User: The target is the Lin1244/Lin1753-like N-terminal domain-containing protein from a marine metagenome.

Target sequence: MKKKTKKGRPRRYDADYFPHYCRPNTPLEIIIDKYGNEGYAFYYRLQELLGRTNGHSYGYDSELKREYFAKATGVDRKKAEMFINFLCELGEIDKKCWKQDSVIWWQNFVDSLEKLYKKRANDLPTYDDVPTYDESQQV

Starting minibinder: GMTAQEREDRRGALYRAYPKPERQVIIPLLIAFANSPEAETPEGFRAFLQEVREAVERFRASQ

Folding the sequences together gives this model.
């Protein structure tokens, strides 16, 4: 059924945890300076959402997906989109993915999961290699 | 060109070099620079440093 690996595990494309470094990076410092604790919470709640999402990309292309995003990140929809745009401007959320595909892709966050994926049957997802609907039935 | 980590380190060092009131002037400059091709090279960053210094000097003079 599922393809066996060198570790005998099935394929997995989501994460239950990610590294939370004690030293903030510059985008996080800027968001905290400008938006306080709400910005801090949005930053990490978005990473939590991307982590638990298969393939680590979030499609922002239906009313249901937009509504859930606002709930998951703890802000209203207008503010959620403001934060997405701000993270694009800071170079964190991929601007092309967002503008062209309405998809949130955060390459630095995905890269932070590299050690987790070394224990898995499958490689770290890439944006171009995100499972399609036919492959995953859940994209 | 610079690696992604080198760019982050330089950006962070620049931002942290200024006290919080001056950071309000720096944020829009950082955003414009991050979206420019000059962000890919050390020479572009050096020119950007000078732009930031001049903007901060104008801010200080207006206080």
């Amino acid at each position: 059924m599922k393809k066996k690996t060198k570790k005998g595990r099935p394929r997995r494309y989501d994460a239950d945890y990610f590294p939370h470094y004690c030293r903030p990076n510059t985008p996080l410092e800027i968001i905290i300076d400008k938006y306080g604790n709400e910005g801090y919470a949005f930053y990490y709640r978005l990473q939590e959402l991307l982590g638990r999402t298969n393939g680590h990309s979030y499609g922002y292309d239906s009313e249901l997906k937009r509504e859930y995003f606002a709930k998951a990140t703890g802000v209203d929809r207008k503010k959620a989109e403001m934060f997405i745009n701000f993270l694009c401007e800071l170079g964190e959320i991929d601007k092309k993915c967002w503008k062209q595909d309405s998809v949130i892709w955060w390459q630095n966050f995905v890269d932070s999961l590299e050690k987790l994926y070394k224990k898995r049957a499958n490689d770290l997802p890439t944006y171009d290699d995100v499972p399609t609907y036919d492959e995953s039935q859940q994209v | 060109g610079m690696t992604a980590q080198e760019r982050e380190d330089r950006r962070g060092a620049l931002y942290r070099a200024y006290p919080k009131p001056e950071r309000q002037v720096i944020i829009p400059l950082l955003i414009a620079f991050a979206n420019s091709p000059e962000a890919e090279t050390p020479e572009g960053f050096r020119a950007f440093l000078q732009e930031v210094r001049e903007a901060v000097e104008r801010f200080r003079a207006s206080q």

Model: All structures and binding effects here are computed, not measured.

User: What happens if the binder takes Y to I at position 15 and R to E at position 16?

Model: This candidate is predicted to bind worse than the baseline, the best design so far, which here is the starting sequence. In the binder's first helix, Y15 packs against target I30 and D33 and hydrogen-bonds to D33, while R16 forms a salt bridge with target E29. Isoleucine has no hydroxyl, and glutamate probably repels E29. The candidate has no reliable pose, so these reasons are inferences.

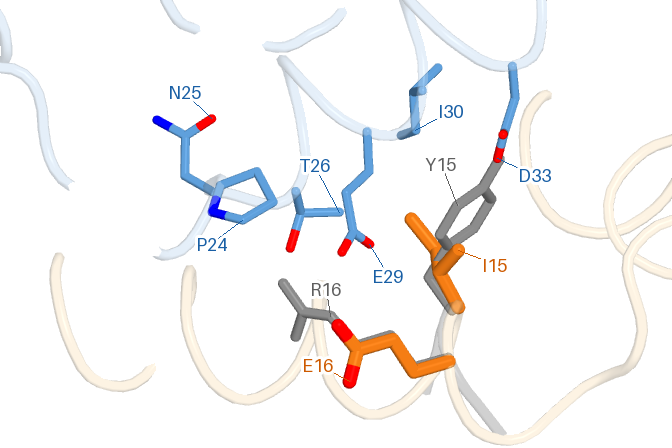
Y to I at position 15 and R to E at position 16, overlaid on the baseline pose near target E29, I30 and D33, with old side chains gray, new ones orange and target residues blue. Each close-up shows one of several predicted models, with close polar atoms joined by dashes; the description keeps to bonds found in a majority of the models.

User: What about G to Q at position 12, R to K at position 16 and R to G at position 23?

Model: The modelled interface deteriorates, and the placement becomes uncertain. The binder's G12 backbone hydrogen-bonds to target T26, where a side chain might crowd it. Lysine keeps the charge at 16, but glycine cannot make the salt bridge that R23, in the second helix, forms with target D33.

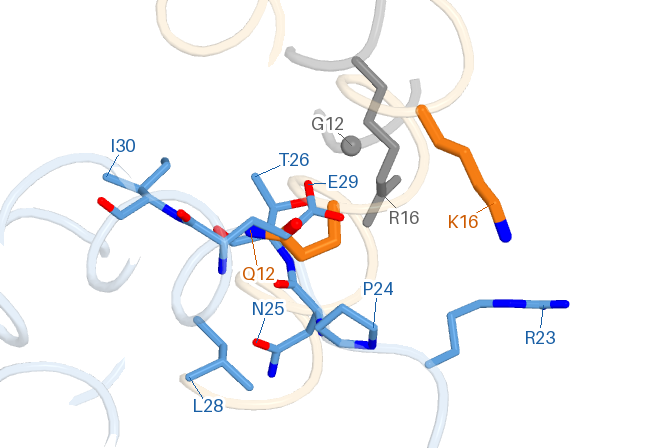
R to K at position 16 and G to Q at position 12, overlaid on the baseline pose near target P24, T26 and E29.

User: And Y to D at position 15 with K to W at position 20?

Model: The pair is computed to be unfavorable. Binder Y15 and K20 both engage target D33, K20 through a salt bridge. No dependable pose emerges, but removing a positive charge and adding a negative one plausibly suits this acidic site poorly.

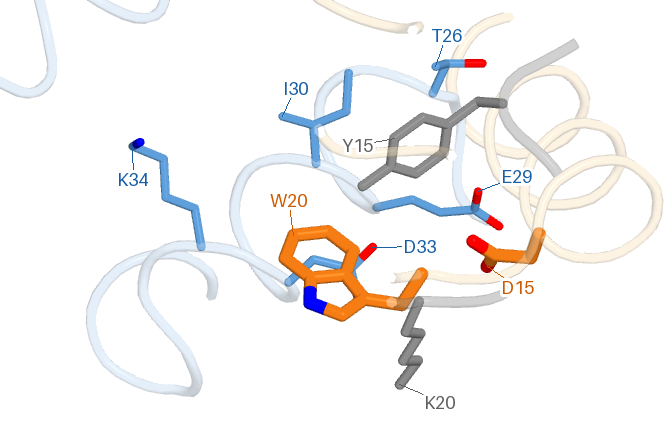
Y to D at position 15 and K to W at position 20, overlaid on the baseline pose near target I30 and D33.

User: Take E to V at position 8, Y to E at position 15 and R to L at position 16.

Model: These are predicted to diminish binding. E8, in the binder's first helix, hydrogen-bonds to target T26, which valine's side chain cannot do. Leucine gives up the pairing with target E29, and E15 would bring acid toward target D33, though the new contacts are unresolved.

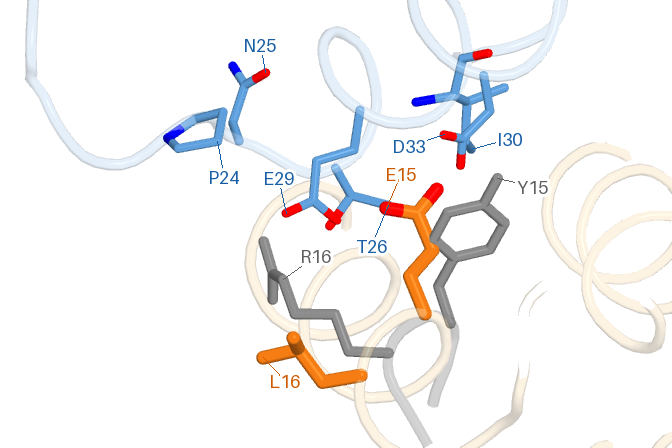
R to L at position 16 and Y to E at position 15, overlaid on the baseline pose near target E29, I30 and D33.

User: How do Y to N at position 15, R to E at position 23 and N to R at position 35 fare?

Model: They are predicted to be deleterious, with no trustworthy pose. Asparagine lacks the ring that covers target I30. Binder N35, in the second helix, hydrogen-bonds to target K95, so R35 could set like charges together, as could E23 near target D33.

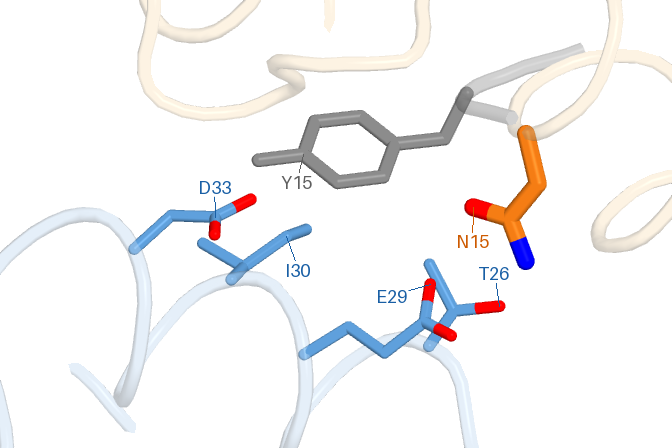
Y to N at position 15, overlaid on the baseline pose near target I30 and D33.

User: Consider E to D at position 8 and R to H at position 16.

Model: The model expects this candidate to bind worse. Its pose is uncertain, but the shorter aspartate may fall short of target T26. Histidine, mostly uncharged, is probably a poor substitute for arginine against target E29.

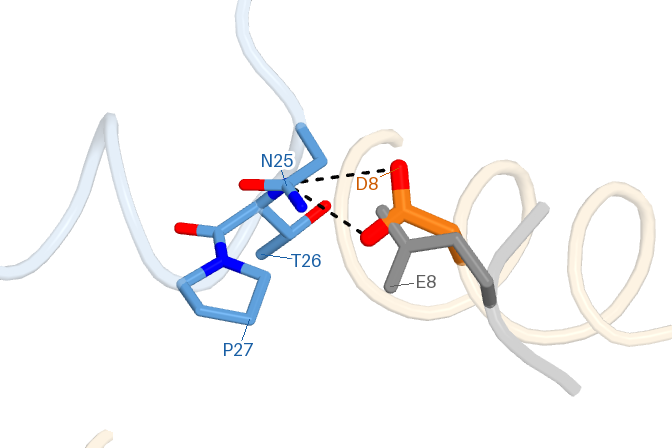
E to D at position 8, near target N25, T26 and P27.

User: What if E to D at position 8 comes with R to G at position 11 and G to A at position 12?

Model: The combination is computed to be unfavorable and cannot be placed reliably. All these first-helix positions contact target T26, and binder R11 also hydrogen-bonds to the backbone of target L90. Glycine removes that side chain and might loosen the helix.

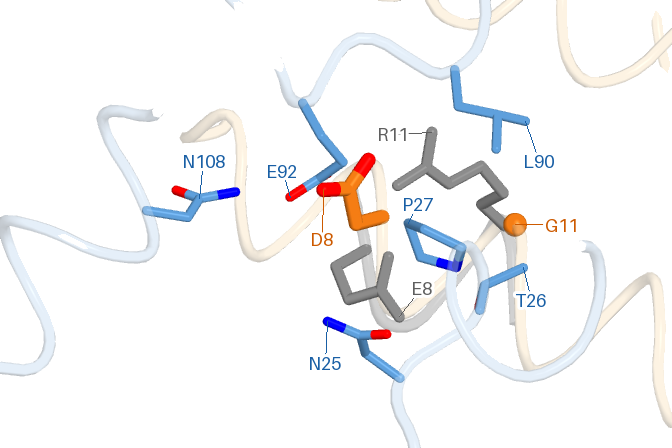
E to D at position 8 and R to G at position 11, overlaid on the baseline pose near target T26 and L90.

User: How about Y to L at position 15, R to K at position 16 and R to E at position 46?

Model: Predicted binding diminishes, again without a firm pose. Leucine might still cover target I30 but cannot hydrogen-bond to D33. Lysine may not reproduce arginine's hold on both target E29 and the P24 backbone. Binder R46, in the third helix, has no stable target contact to lose.

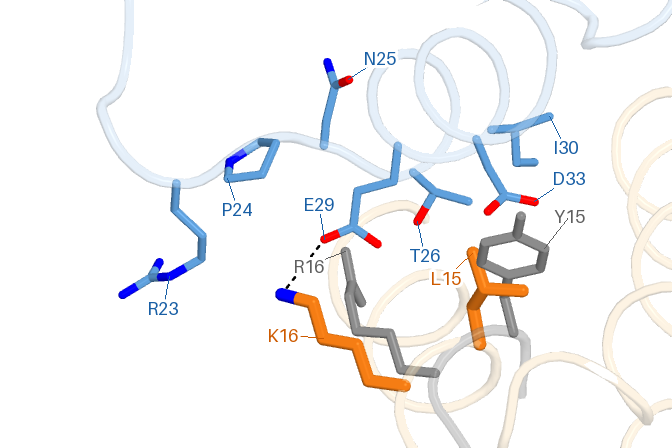
Y to L at position 15 and R to K at position 16, near target P24, E29, I30 and D33.

User: What do R to Q at position 7, E to Q at position 8 and L to I at position 30 do?

Model: They are predicted to be roughly neutral, so the baseline stays. Binder R7 has no lasting contact, and binder L30 only grazes target I30. Glutamine could preserve E8's hydrogen bonding to target T26, although the pose is too uncertain to tell.

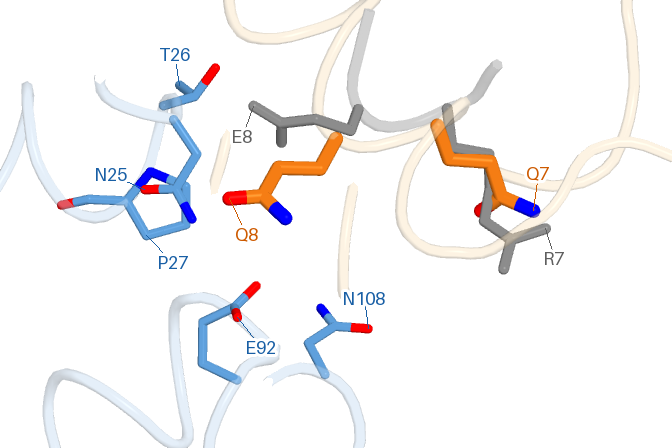
E to Q at position 8 and R to Q at position 7, overlaid on the baseline pose near target N25, T26 and P27.

User: And R to N at position 11, R to K at position 16 and L to Q at position 30?

Model: Here the modelled interface deteriorates, leaving no clear pose. Asparagine may not reach target L90. Every candidate with K16 has fared worse, suggesting that charge alone is insufficient opposite target E29, but other mutations always accompany it.

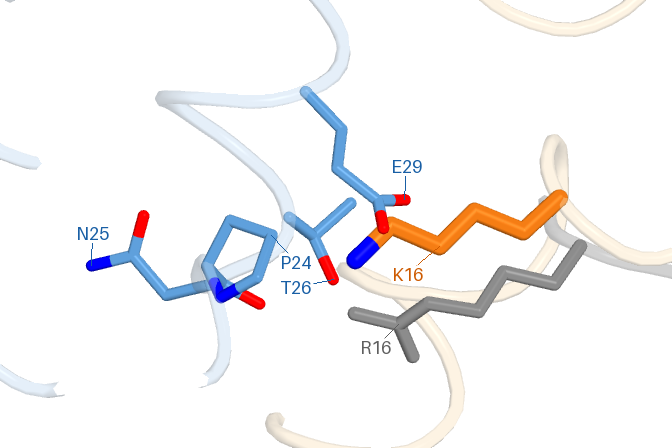
R to K at position 16, overlaid on the baseline pose near target P24 and E29.

User: Consider E to Q at position 8, Y to F at position 15 and I to F at position 31.

Model: This set is predicted to be deleterious. F15 keeps the ring but loses the hydroxyl for target D33. Binder I31, in the second helix, rests against target E89, where phenylalanine could be too bulky. Without a dependable pose, neither explanation is established.

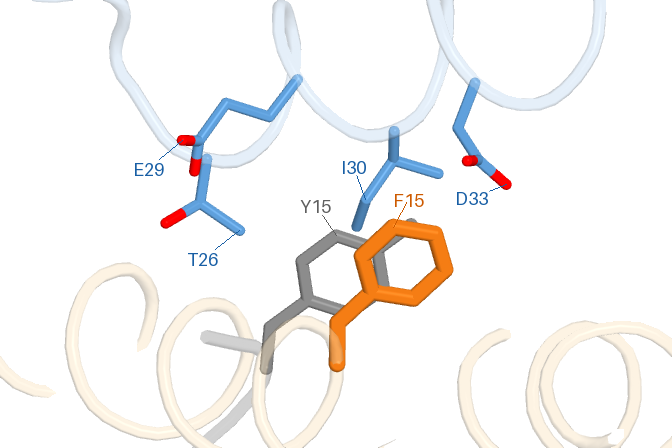
Y to F at position 15, near target I30 and D33.

User: What about E to I at position 8, R to L at position 11 and R to H at position 23?

Model: The candidate is predicted to bind worse, and its placement is unresolved. The nonpolar side chains at 8 and 11 cannot hydrogen-bond to target T26 and L90. Histidine probably also forfeits the salt bridge with target D33.

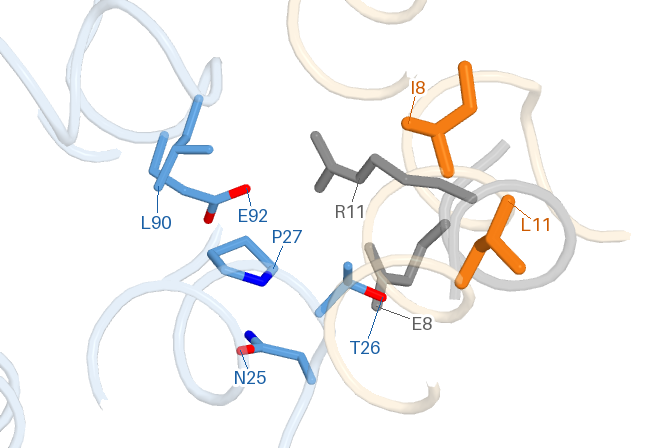
R to L at position 11 and E to I at position 8, overlaid on the baseline pose near target T26 and L90.

User: Take R to W at position 11, L to T at position 30 and A to T at position 34.

Model: Predicted binding is about unchanged, and the starting design remains the baseline. Binder L30 and A34 make little or no steady contact. The pose is unreliable, but the result hints that R11's contacts with target T26 and L90 are dispensable.

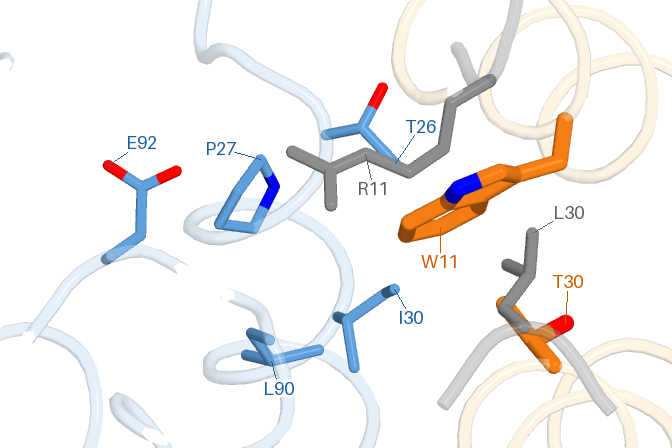
R to W at position 11 and L to T at position 30, near target T26, I30 and L90.

User: How do R to F at position 11, A to Q at position 17 and I to V at position 31 compare?

Model: The modelled interface improves, and this becomes the baseline. Neither F11 nor Q17 touches the target steadily, V31 still packs against target E89, and the binder's G12 loses its bond to target T26. Elsewhere, binder R16 gains a hydrogen bond to target T26, R23 a salt bridge with target E29, and Q24 a hydrogen bond to the target's D33 backbone. The binder may settle differently, but the mutated residues' own contacts do not explain the gain.

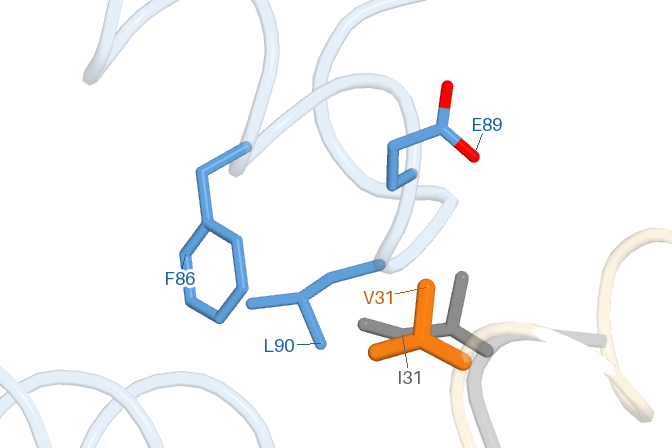
I to V at position 31, near target F86, E89 and L90.

User: What happens with R to F at position 7 and E to F at position 8?

Model: The pair is predicted to boost binding and is carried forward. Like R7 before it, F7 makes no stable contact. F8 hydrogen-bonds to target T26 through its backbone and adds packing against target T26, P27, I30 and L90. Covering this largely nonpolar patch plausibly helps, though neither mutation appears alone.

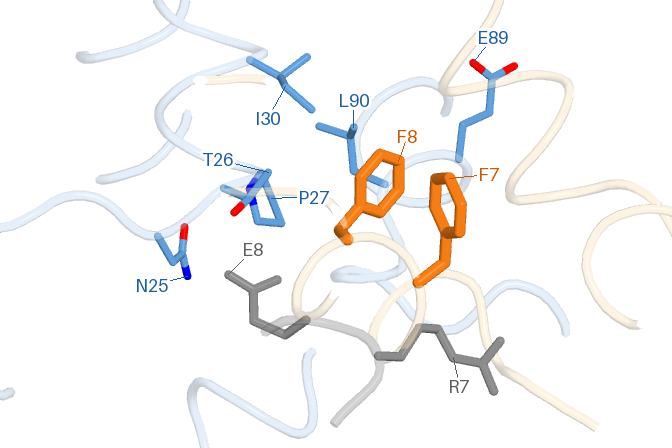
E to F at position 8 and R to F at position 7, near target T26, P27, I30 and L90.

User: And G to Q at position 1, F to Q at position 8 and V to I at position 31?

Model: This candidate is predicted to bind far better and becomes the baseline. Where G1 had no steady contact, the binder's N-terminal Q1 hydrogen-bonds to the backbones of target C88, I93 and K95 and packs against G91, D94 and K95. Nearby, binder A4 gains a backbone hydrogen bond with target G91 and packing against E92.

Q8 gives up the ring's wider coverage, but lies against target N25 and T26 and hydrogen-bonds to the T26 backbone. Binder F7 now meets T26 too. The larger I31 adds target L90 to the F86 and E89 that V31 touches. Anchoring the N-terminus may matter considerably, but the mutations share the credit.

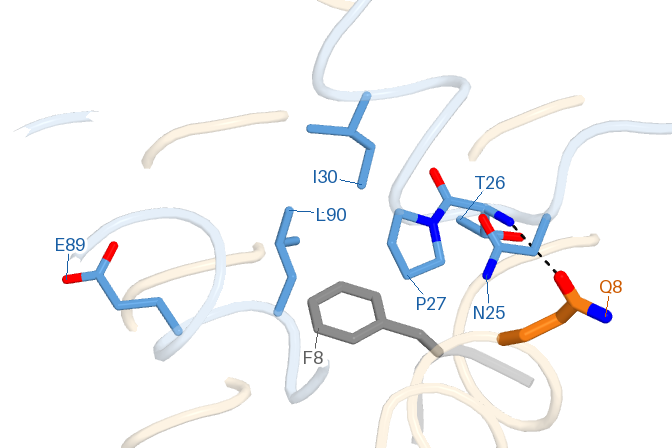
F to Q at position 8, near target N25, T26, P27, I30 and L90.

User: Which design is best overall, and what does this target want from a binder?

Model: That last candidate is best, with a confidently modelled interface and far better predicted binding than the start. It carries Q1, F7, Q8, F11 and Q17, with I31 restored.

Final sequence: QMTAQEFQDRFGALYRQYPKPERQVIIPLLIAFANSPEAETPEGFRAFLQEVREAVERFRASQ

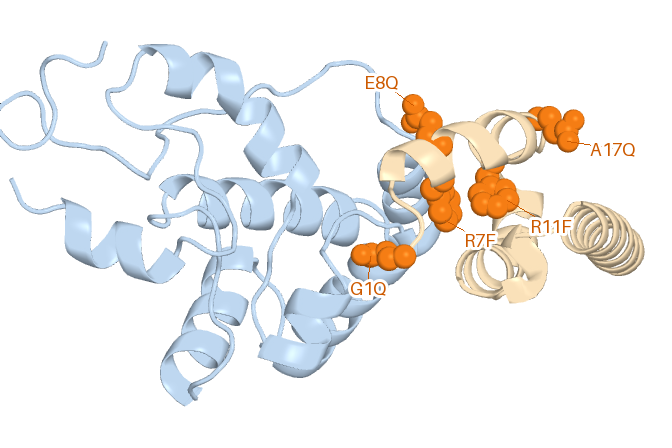
The whole final complex, with the target pale blue, the binder pale orange and side chains that differ from the start as orange spheres.

The predictions favor positive side chains facing the target's acidic helix: binder R16 against E29, and K20 and R23 against D33. Binder Y15 supplies a ring for target I30 and a hydroxyl for D33. Every candidate altering any of these positions is predicted to bind worse, although always with several mutations at once.

They also favor nonpolar packing, with binder F7 on target T26, I30 and L90, I27 on target I30 and K34, and I31 on target F86, E89 and L90. Amide side chains suit the exposed target backbone: binder Q1 around target C88 to K95, Q8 at T26, Q24 at D33, and N35 at E89, with a further bond to K95. Position 8 also accommodates phenylalanine, and position 11 need not be arginine.

The predictions argue against placing acidic residues opposite target E29 and D33, stripping the binder's positive charges there, or replacing Y15, even with a close relative.